Mutations in a minibinder against an NmrA-like domain-containing protein

The target is an NmrA-like domain-containing protein from leotiomyceta, possibly a single domain of it.

Target sequence: MLRKGDDGAFTLAYPVSDQAKFPLFDAAEDTGKFVKAVIKNREKVLGHHVLEATDYYTPERILAEFEEVTGKKTHYAQVSAEQYKGFLPPAMAEEMLENHLFVEDPGYFAGADLKESLDLLEEKPVTWKEFVKKNSGAWN

Starting minibinder: MRFRIVLVSSKEDGVRRRSIVVYVDDNEDEYMVVDFFPQEGLPFPELDGLSFTIDEDDVDDVKDIHKFLFS

The two are predicted to dock like this:
Amino acid sequence: MLRKGDDGAFTLAYPVSDQAKFPLFDAAEDTGKFVKAVIKNREKVLGHHVLEATDYYTPERILAEFEEVTGKKTHYAQVSAEQYKGFLPPAMAEEMLENHLFVEDPGYFAGADLKESLDLLEEKPVTWKEFVKKNSGAWN
Amino acid sequence: MRFRIVLVSSKEDGVRRRSIVVYVDDNEDEYMVVDFFPQEGLPFPELDGLSFTIDEDDVDDVKDIHKFLFS
């Protein structure tokens, strides 16, 4: 996601504006929480879709919170579709591009409120700030 | 009661949707769906992950689900 440049600043490069709302989650820490939640609430959610995301994060918010926690400079770059695919292994490039463009229009979850899904959880999901704090060594 | 947990995908309007489906017992008509955004850093799933089954008594121990689904 964030790539360190020669000047020590980090860049986030997506094919969408810095206002696109990404429904992000910590896969390692929180996937079990959501699966447990649907099992324990099955009478309520049988046949329904529960949305696995801590929050909607814009690139602007991702970078602002990263800078707040780490003190490191960041930049956002809205890149072309072809530039974005160039950053990725060929096998996944088209799928990742399509999914990222879908985040901007019409929205990956079509703007759905996360509250009903989050209210099912017994444990709060990991926030982006918390993730950055726990994994700060990854950006040294 | 037993739950079968599997990663599935489908393509809709040019966008591949990825979900975790949790089936109740052996009943294909009783399930719950957990939808998620395919973030960078997730393993690229070339196919649906292996399904695995848990008993209701073990549900509080499902902390490593991501390892079975995103491998």
């Amino acid at each position: 996601m964030l790539r360190k440049g020669d000047d020590g600043a980090f860049t986030l490069a997506y094919p969408v504006s810095d206002q696109a709302k990404f429904p992000l989650f910590d896969a390692a820490e929180d996937t079990g929480k959501f699966v447990k939640a649907v099992i324990k609430n099955r009478e309520k959610v049988l046949g329904h879709h529960v949305l696995e995301a801590t929050d909607y994060y814009t690139p602007e918010r991702i970078l602002a919170e990263f800078e707040e926690v780490t003190g490191k400079k960041t930049h956002y770059a809205q890149v072309s579709a072809e530039q974005y695919k160039g950053f990725l292994p060929p096998a996944m490039a088209e799928e990742m591009l399509e999914n990222h463009l879908f985040v901007e229009d019409p929205g990956y979850f079509a703007g759905a409120d996360l509250k009903e899904s989050l209210d099912l959880l017994e444990e709060k999901p990991v926030t982006w700030k918390e993730f950055v704090k726990k994994n700060s060594g990854a950006w040294n | 009661m037993r739950f079968r947990i599997v990663l599935v995908s489908s393509k809709e309007d040019g966008v591949r949707r990825r979900s975790i489906v949790v089936y109740v017992d052996d009943n294909e008509d009783e399930y719950m769906v957990v939808d998620f955004f395919p973030q960078e850093g997730l393993p690229f799933p070339e196919l649906d992950g292996l399904s695995f089954t848990i008993d209701e008594d073990d549900v509080d121990d499902v902390k490593d689900i991501h390892k079975f689904l995103f491998s």

All structures and binding effects described here are computed predictions, not measurements.

The first design combines p.Val34Tyr, in the binder's third strand, with p.Pro38Met, in the following loop, and is predicted to bind far less tightly than the starting sequence. Valine rests against target Val38 and Glu52, and tyrosine also reaches target Phe34, Val35 and Val50. Its bulk may displace neighbours, since binder Ile20, Ile65 and His66 all lose contacts. Meanwhile, methionine trades the proline's packing against target Asn99 and Tyr108 for glancing contact with Met96 and Asn99. Either mutation could be responsible, and neither is kept.

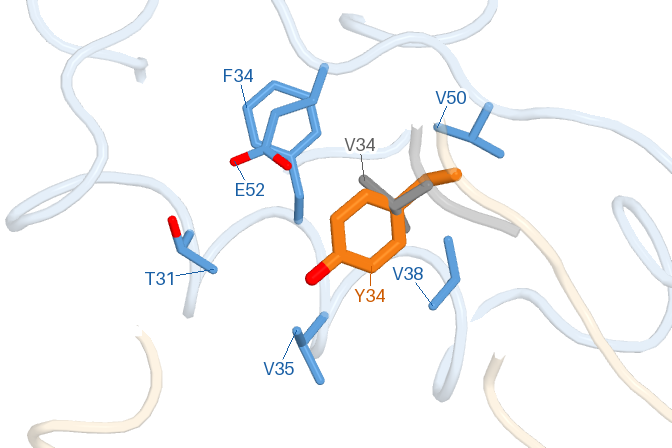
Binder p.Val34Tyr, with the old side chain gray, the new one orange, and target residues including Phe34, Val35, Val38, Val50 and Glu52 blue. The close-ups each come from a single predicted structure, whose polar contacts are dashed; the description keeps to bonds found in a majority of the models.

With p.Phe36Met in the third strand and p.Lys63Ile in the helix, predicted binding goes up. Methionine keeps the ring's contact with target Phe25 and adds Glu52. The lysine only grazes target Ala28, whereas isoleucine settles against Gly32 and Lys36 on a target helix, where the glycine plausibly leaves room for a nonpolar side chain. This design cannot separate the two effects, and both mutations enter the running best.

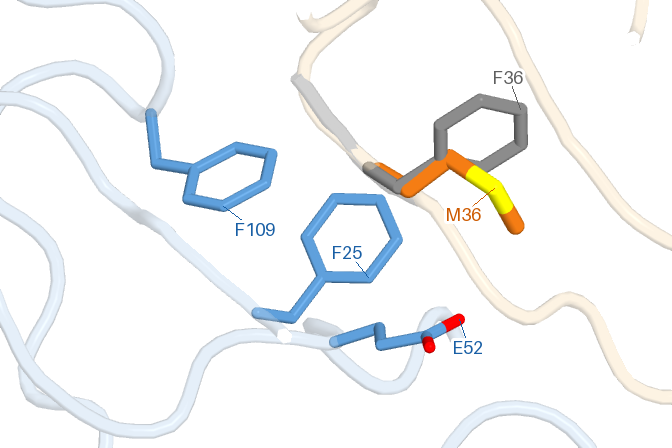
Binder p.Phe36Met with target Phe25, Glu52 and Phe109.

Under p.Lys11Asp, in the first strand, modelled affinity rises. The lysine lies against target Glu95, while aspartate has no lasting partner. Binder Arg18 recovers a salt bridge to that glutamate and binder Phe37 regains target Asn99, although binder Arg17 loses its hydrogen bond to the backbone of target Tyr108. The benefit may therefore be indirect. Aspartate is carried forward.

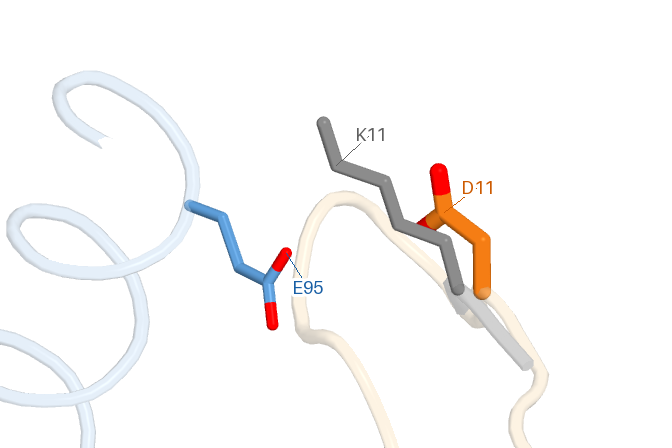
Binder p.Lys11Asp with target Glu95.

Applied to this binder, the reversion p.Met36Phe yields a looser predicted complex. Both side chains contact target Phe25 and Glu52, and phenylalanine adds a backbone hydrogen bond to target Tyr108. Binder Leu42 comes away from target Phe25, but other contacts are gained, so the interface offers no clear explanation. Methionine stays in the running best.

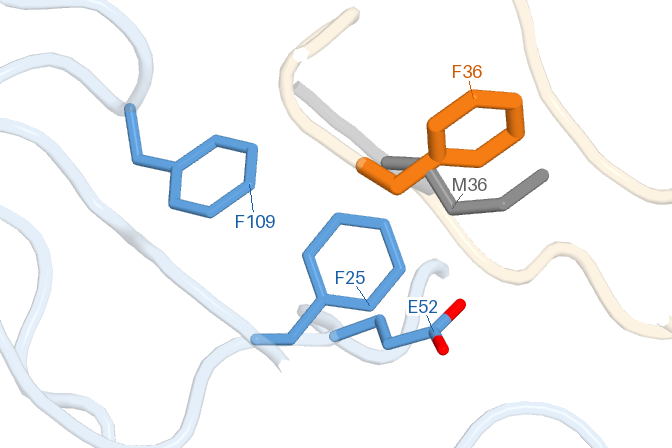
Binder p.Met36Phe with target Phe25, Glu52 and Phe109.

The loop mutation p.Pro38Lys greatly weakens computed binding. Proline sits against target Asn99 and Tyr108, but the lysine variant cannot be placed reliably, so its contacts are unknown. Both designs that replace this proline fare very poorly, which suggests that its compact ring and restricted backbone shape the loop in a way that long, flexible residues cannot. Proline is retained.

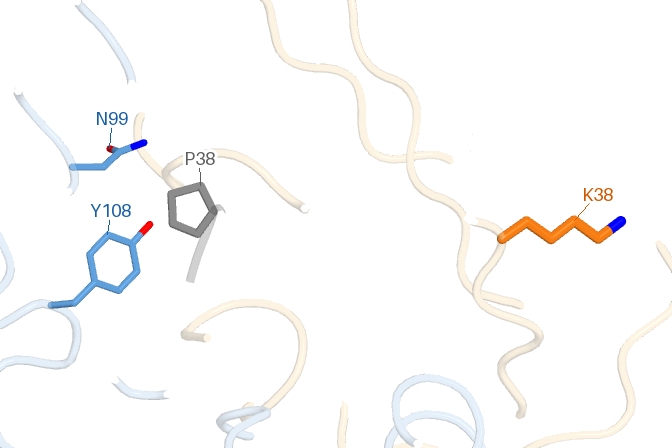
Binder p.Pro38Lys, laid onto the earlier design's pose, with target Asn99 and Tyr108.

The p.Gln39Asn variant, in the same loop, is expected to bind less tightly than the running best. Glutamine lies along target Leu24 and Phe25 and hydrogen bonds to the latter's backbone. Asparagine only brushes target Phe25 and Met96, and binder Phe37 also loses target Leu24. The same amide on a side chain one methylene shorter probably cannot reach its partner, and glutamine stays.

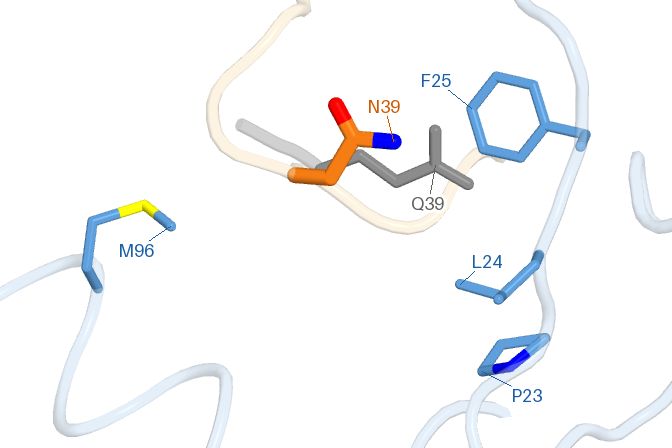
Binder p.Gln39Asn with target Pro23, Leu24, Phe25 and Met96.

With p.His66Phe, in the helix, predicted binding goes up. Both rings cover target Thr31, Gly32 and Val35, so the difference seems to lie in chemistry. A threonine methyl group, a glycine and a valine make a largely nonpolar patch, and phenylalanine should cost less to bury there than the polar imidazole. The mutation joins the running best.

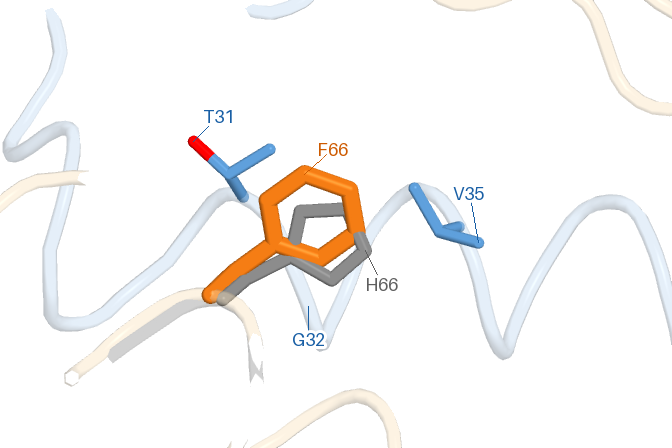
Binder p.His66Phe with target Thr31, Gly32 and Val35.

Under p.Arg17Met in the second strand and p.Phe66Tyr in the helix, computed affinity holds steady. Arginine and methionine alike only skim target Tyr108, and the new tyrosine covers target Thr31, Gly32 and Val35 as phenylalanine does. The added hydroxyl appears to be tolerated without finding a use. Neither mutation is kept.

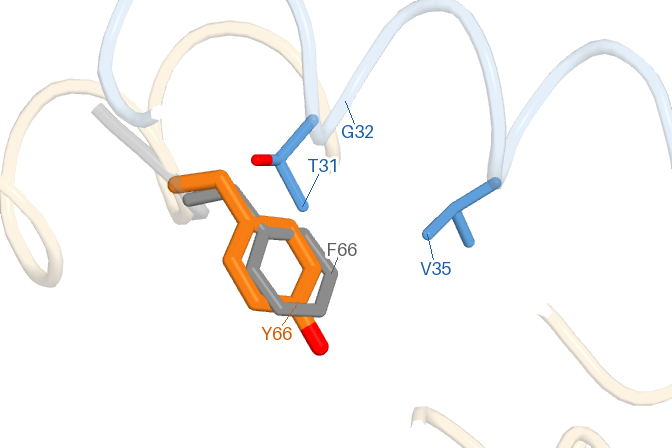
Binder p.Phe66Tyr with target Thr31, Gly32 and Val35.

Putting p.Met36Lys into the third strand yields a binder predicted to be looser. Lysine keeps the packing against target Phe25 and Glu52, and adds a salt bridge to that glutamate and a hydrogen bond to target Thr31. One reading is that these bonds do not repay the cost of stripping water from a charged group. The running best is unchanged.

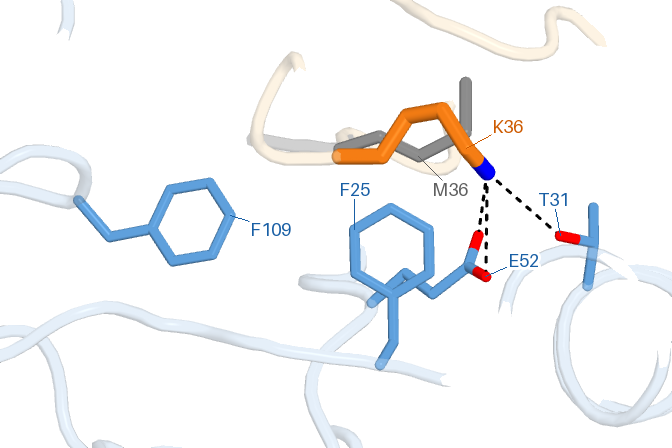
Binder p.Met36Lys with target Phe25, Thr31, Glu52 and Phe109.

Together, the reversions p.Asp11Lys and p.Met36Phe strengthen modelled binding. Where aspartate has no partner, lysine makes marginal contact with target Glu95, and phenylalanine takes over the methionine's contacts with target Phe25 and Glu52. Binder Arg17 regains its hydrogen bond to target Tyr108, while binder Phe37, Glu40 and Leu42 lose some packing. Each restored residue is the less favored one in its earlier single comparison, and the contacts do not explain the reversal. The positions may depend on each other or on binder Phe66. Both reversions are carried forward.

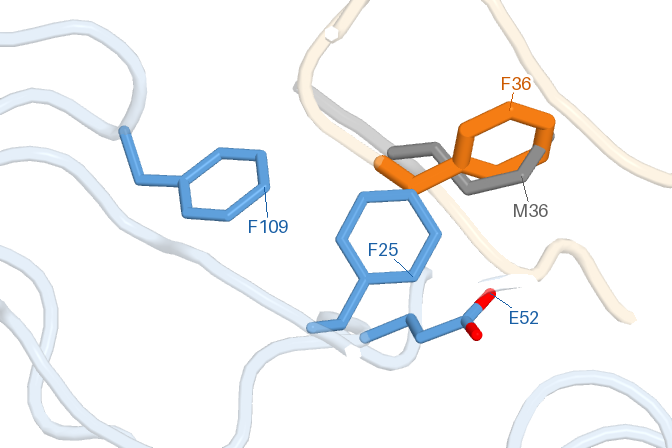
Binder p.Met36Phe with target Phe25, Glu52 and Phe109.

The helix variant p.Asp60Glu is predicted to bind about as tightly as the running best. Aspartate already forms a salt bridge with target Lys36. The longer glutamate also pairs with target Lys40, but approaches target Glu122 and Glu123, so added attraction and repulsion may cancel. Aspartate stays.

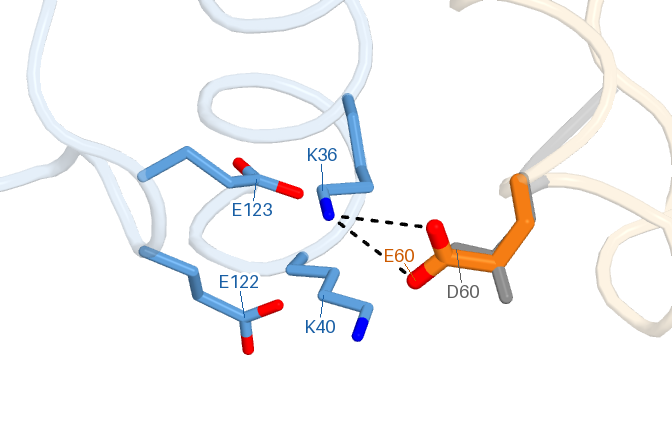
Binder p.Asp60Glu with target Lys36, Lys40, Glu122 and Glu123.

With p.Val33Trp, in the third strand, computed binding stays put. Valine touches target His49 and pairs through its backbone with target His48 and Val50. Tryptophan preserves this and spreads over target Gly47 and His48. The backbone pairing probably matters more here than the extra side-chain surface, and the mutation is not adopted.

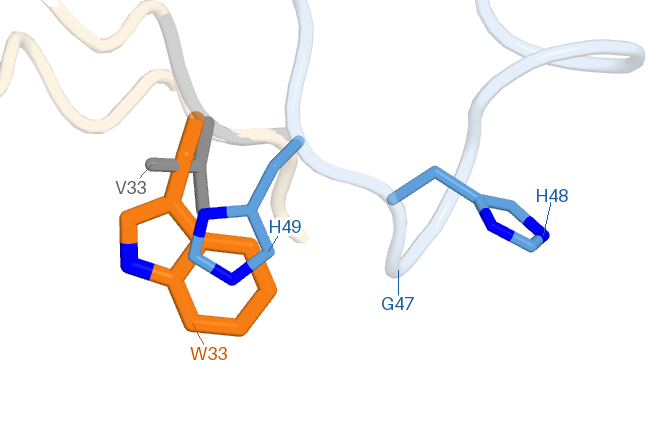
Binder p.Val33Trp with target Gly47, His48 and His49.

Under p.Phe3Ala in the first strand and p.Phe66Trp in the helix, expected affinity is about the same. Alanine still touches target Ile39 but no longer reaches Arg42, while tryptophan occupies the familiar patch of target Thr31, Gly32 and Val35. The salt bridge to target Glu95 passes from binder Arg16 to Arg18. Both mutations may be neutral, or one may offset the other, and neither is kept.

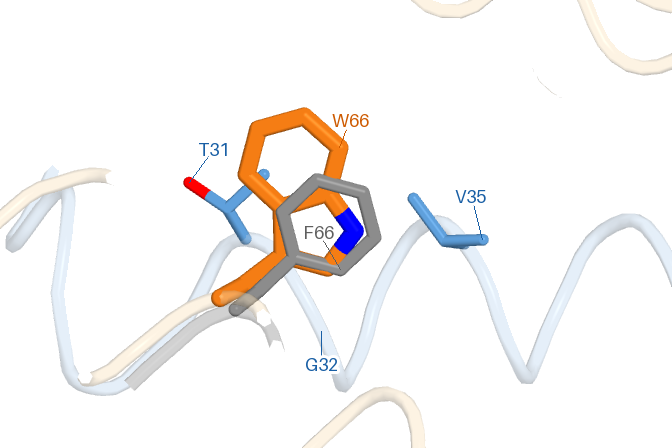
Binder p.Phe66Trp with target Thr31, Gly32 and Val35.

Applying p.Val24Leu and p.Val34Leu, in the second and third strands, yields a binder modelled as equivalent to the running best. Binder Leu24 firms up a marginal contact with target Leu46, which binder Glu30 now loses. Binder Leu34 keeps target Phe34 and exchanges target Val38 for Val35, Val50 and Glu52. The packing looks redistributed more than improved, and both valines stay.

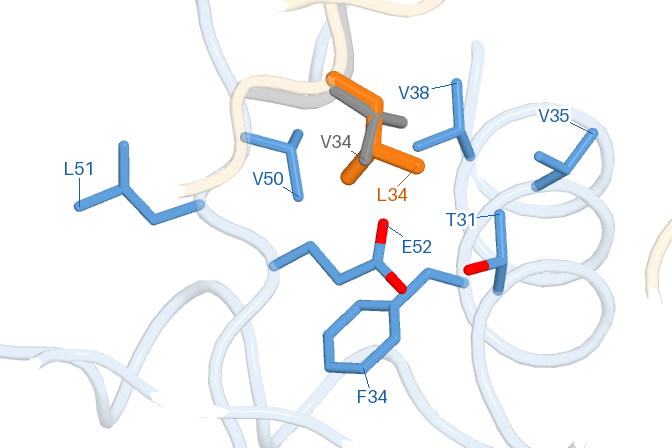
Binder p.Val34Leu with target residues including Phe34, Val35, Val38, Val50 and Glu52.

The helix mutation p.Phe66Leu leaves predicted binding essentially as it is. Leucine covers the same target Thr31, Gly32 and Val35, with some packing gained and lost nearby. This suggests that the patch needs nonpolar cover but not necessarily an aromatic ring. Phenylalanine is retained.

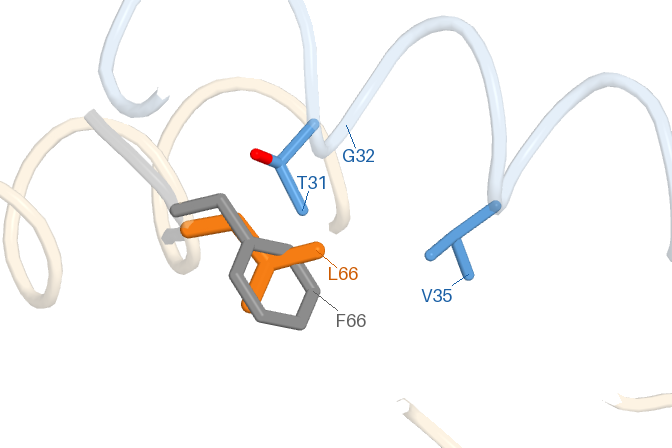
Binder p.Phe66Leu with target Thr31, Gly32 and Val35.

The design carrying p.Glu30Trp and p.Val33Asn, both in the third strand, is computed to bind about as tightly as the running best. Tryptophan keeps the glutamate's contact with target Leu46 and adds Arg42, while binder Met32 loses that leucine. Asparagine maintains the strand pairing and adds a hydrogen bond to the backbone of target His48. The result again fits a position that works mainly through its backbone. Neither mutation is kept.

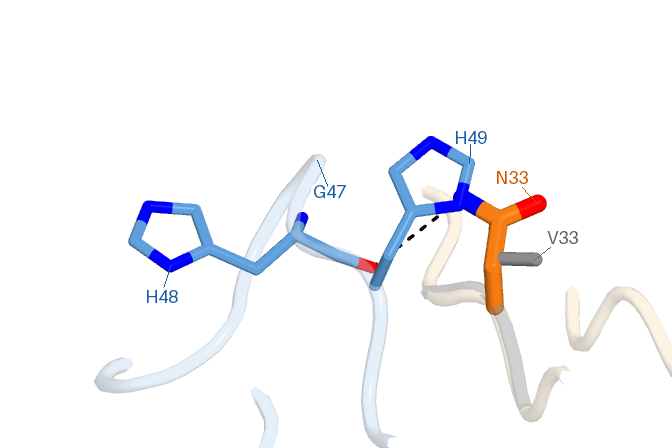
Binder p.Val33Asn with target Gly47, His48 and His49.

The best design overall is the one produced by the double reversion. It differs from the start only by p.Lys63Ile and p.His66Phe, and is predicted to bind far more tightly. Of these two mutations, only p.His66Phe is tested alone.

Final sequence: MRFRIVLVSSKEDGVRRRSIVVYVDDNEDEYMVVDFFPQEGLPFPELDGLSFTIDEDDVDDVIDIFKFLFS

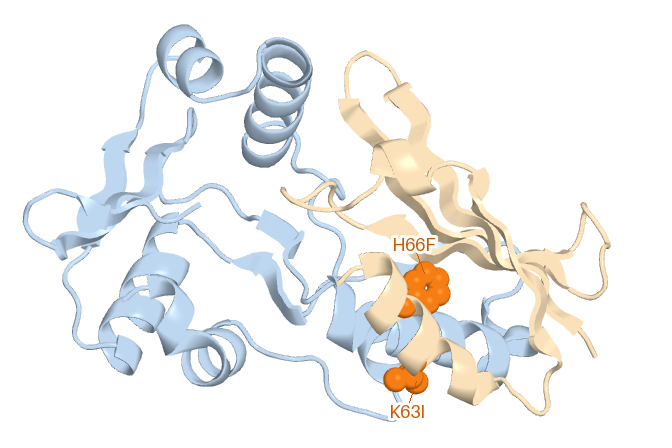
The whole final complex, with the target pale blue, the binder pale orange, and the side chains that differ from the start as orange spheres.

The predictions favor a binder whose third strand pairs with the target through the backbones of Tyr31, Val33 and Asp35, which meet target Gly47, His48, Val50 and Glu52. The side chain at binder position 33 appears permissive. Binder Met32 and Val34 supply nonpolar packing around target Val38, and position 34 seems to accept leucine, while tyrosine there remains suspect. Binder position 36, against target Phe25, favors phenylalanine or methionine depending on the rest of the sequence, and lysine is best avoided despite its salt bridge.

In the binder's following loop, the models favor keeping Phe37 and Pro38 against target Tyr108, and the full length of Gln39 for reaching the backbone of target Phe25. The largest predicted losses both involve replacing that proline. Binder Arg16, Glu56 and Asp60 provide charges complementary to target Glu95, Arg42 and Lys36, respectively, although lengthening the acid at position 60 brings no predicted gain.

The lasting improvement lies where the binder's helix meets the target surface around Gly32. There the predictions favor nonpolar side chains: isoleucine at binder position 63, on less direct evidence, and phenylalanine or leucine in preference to histidine at position 66.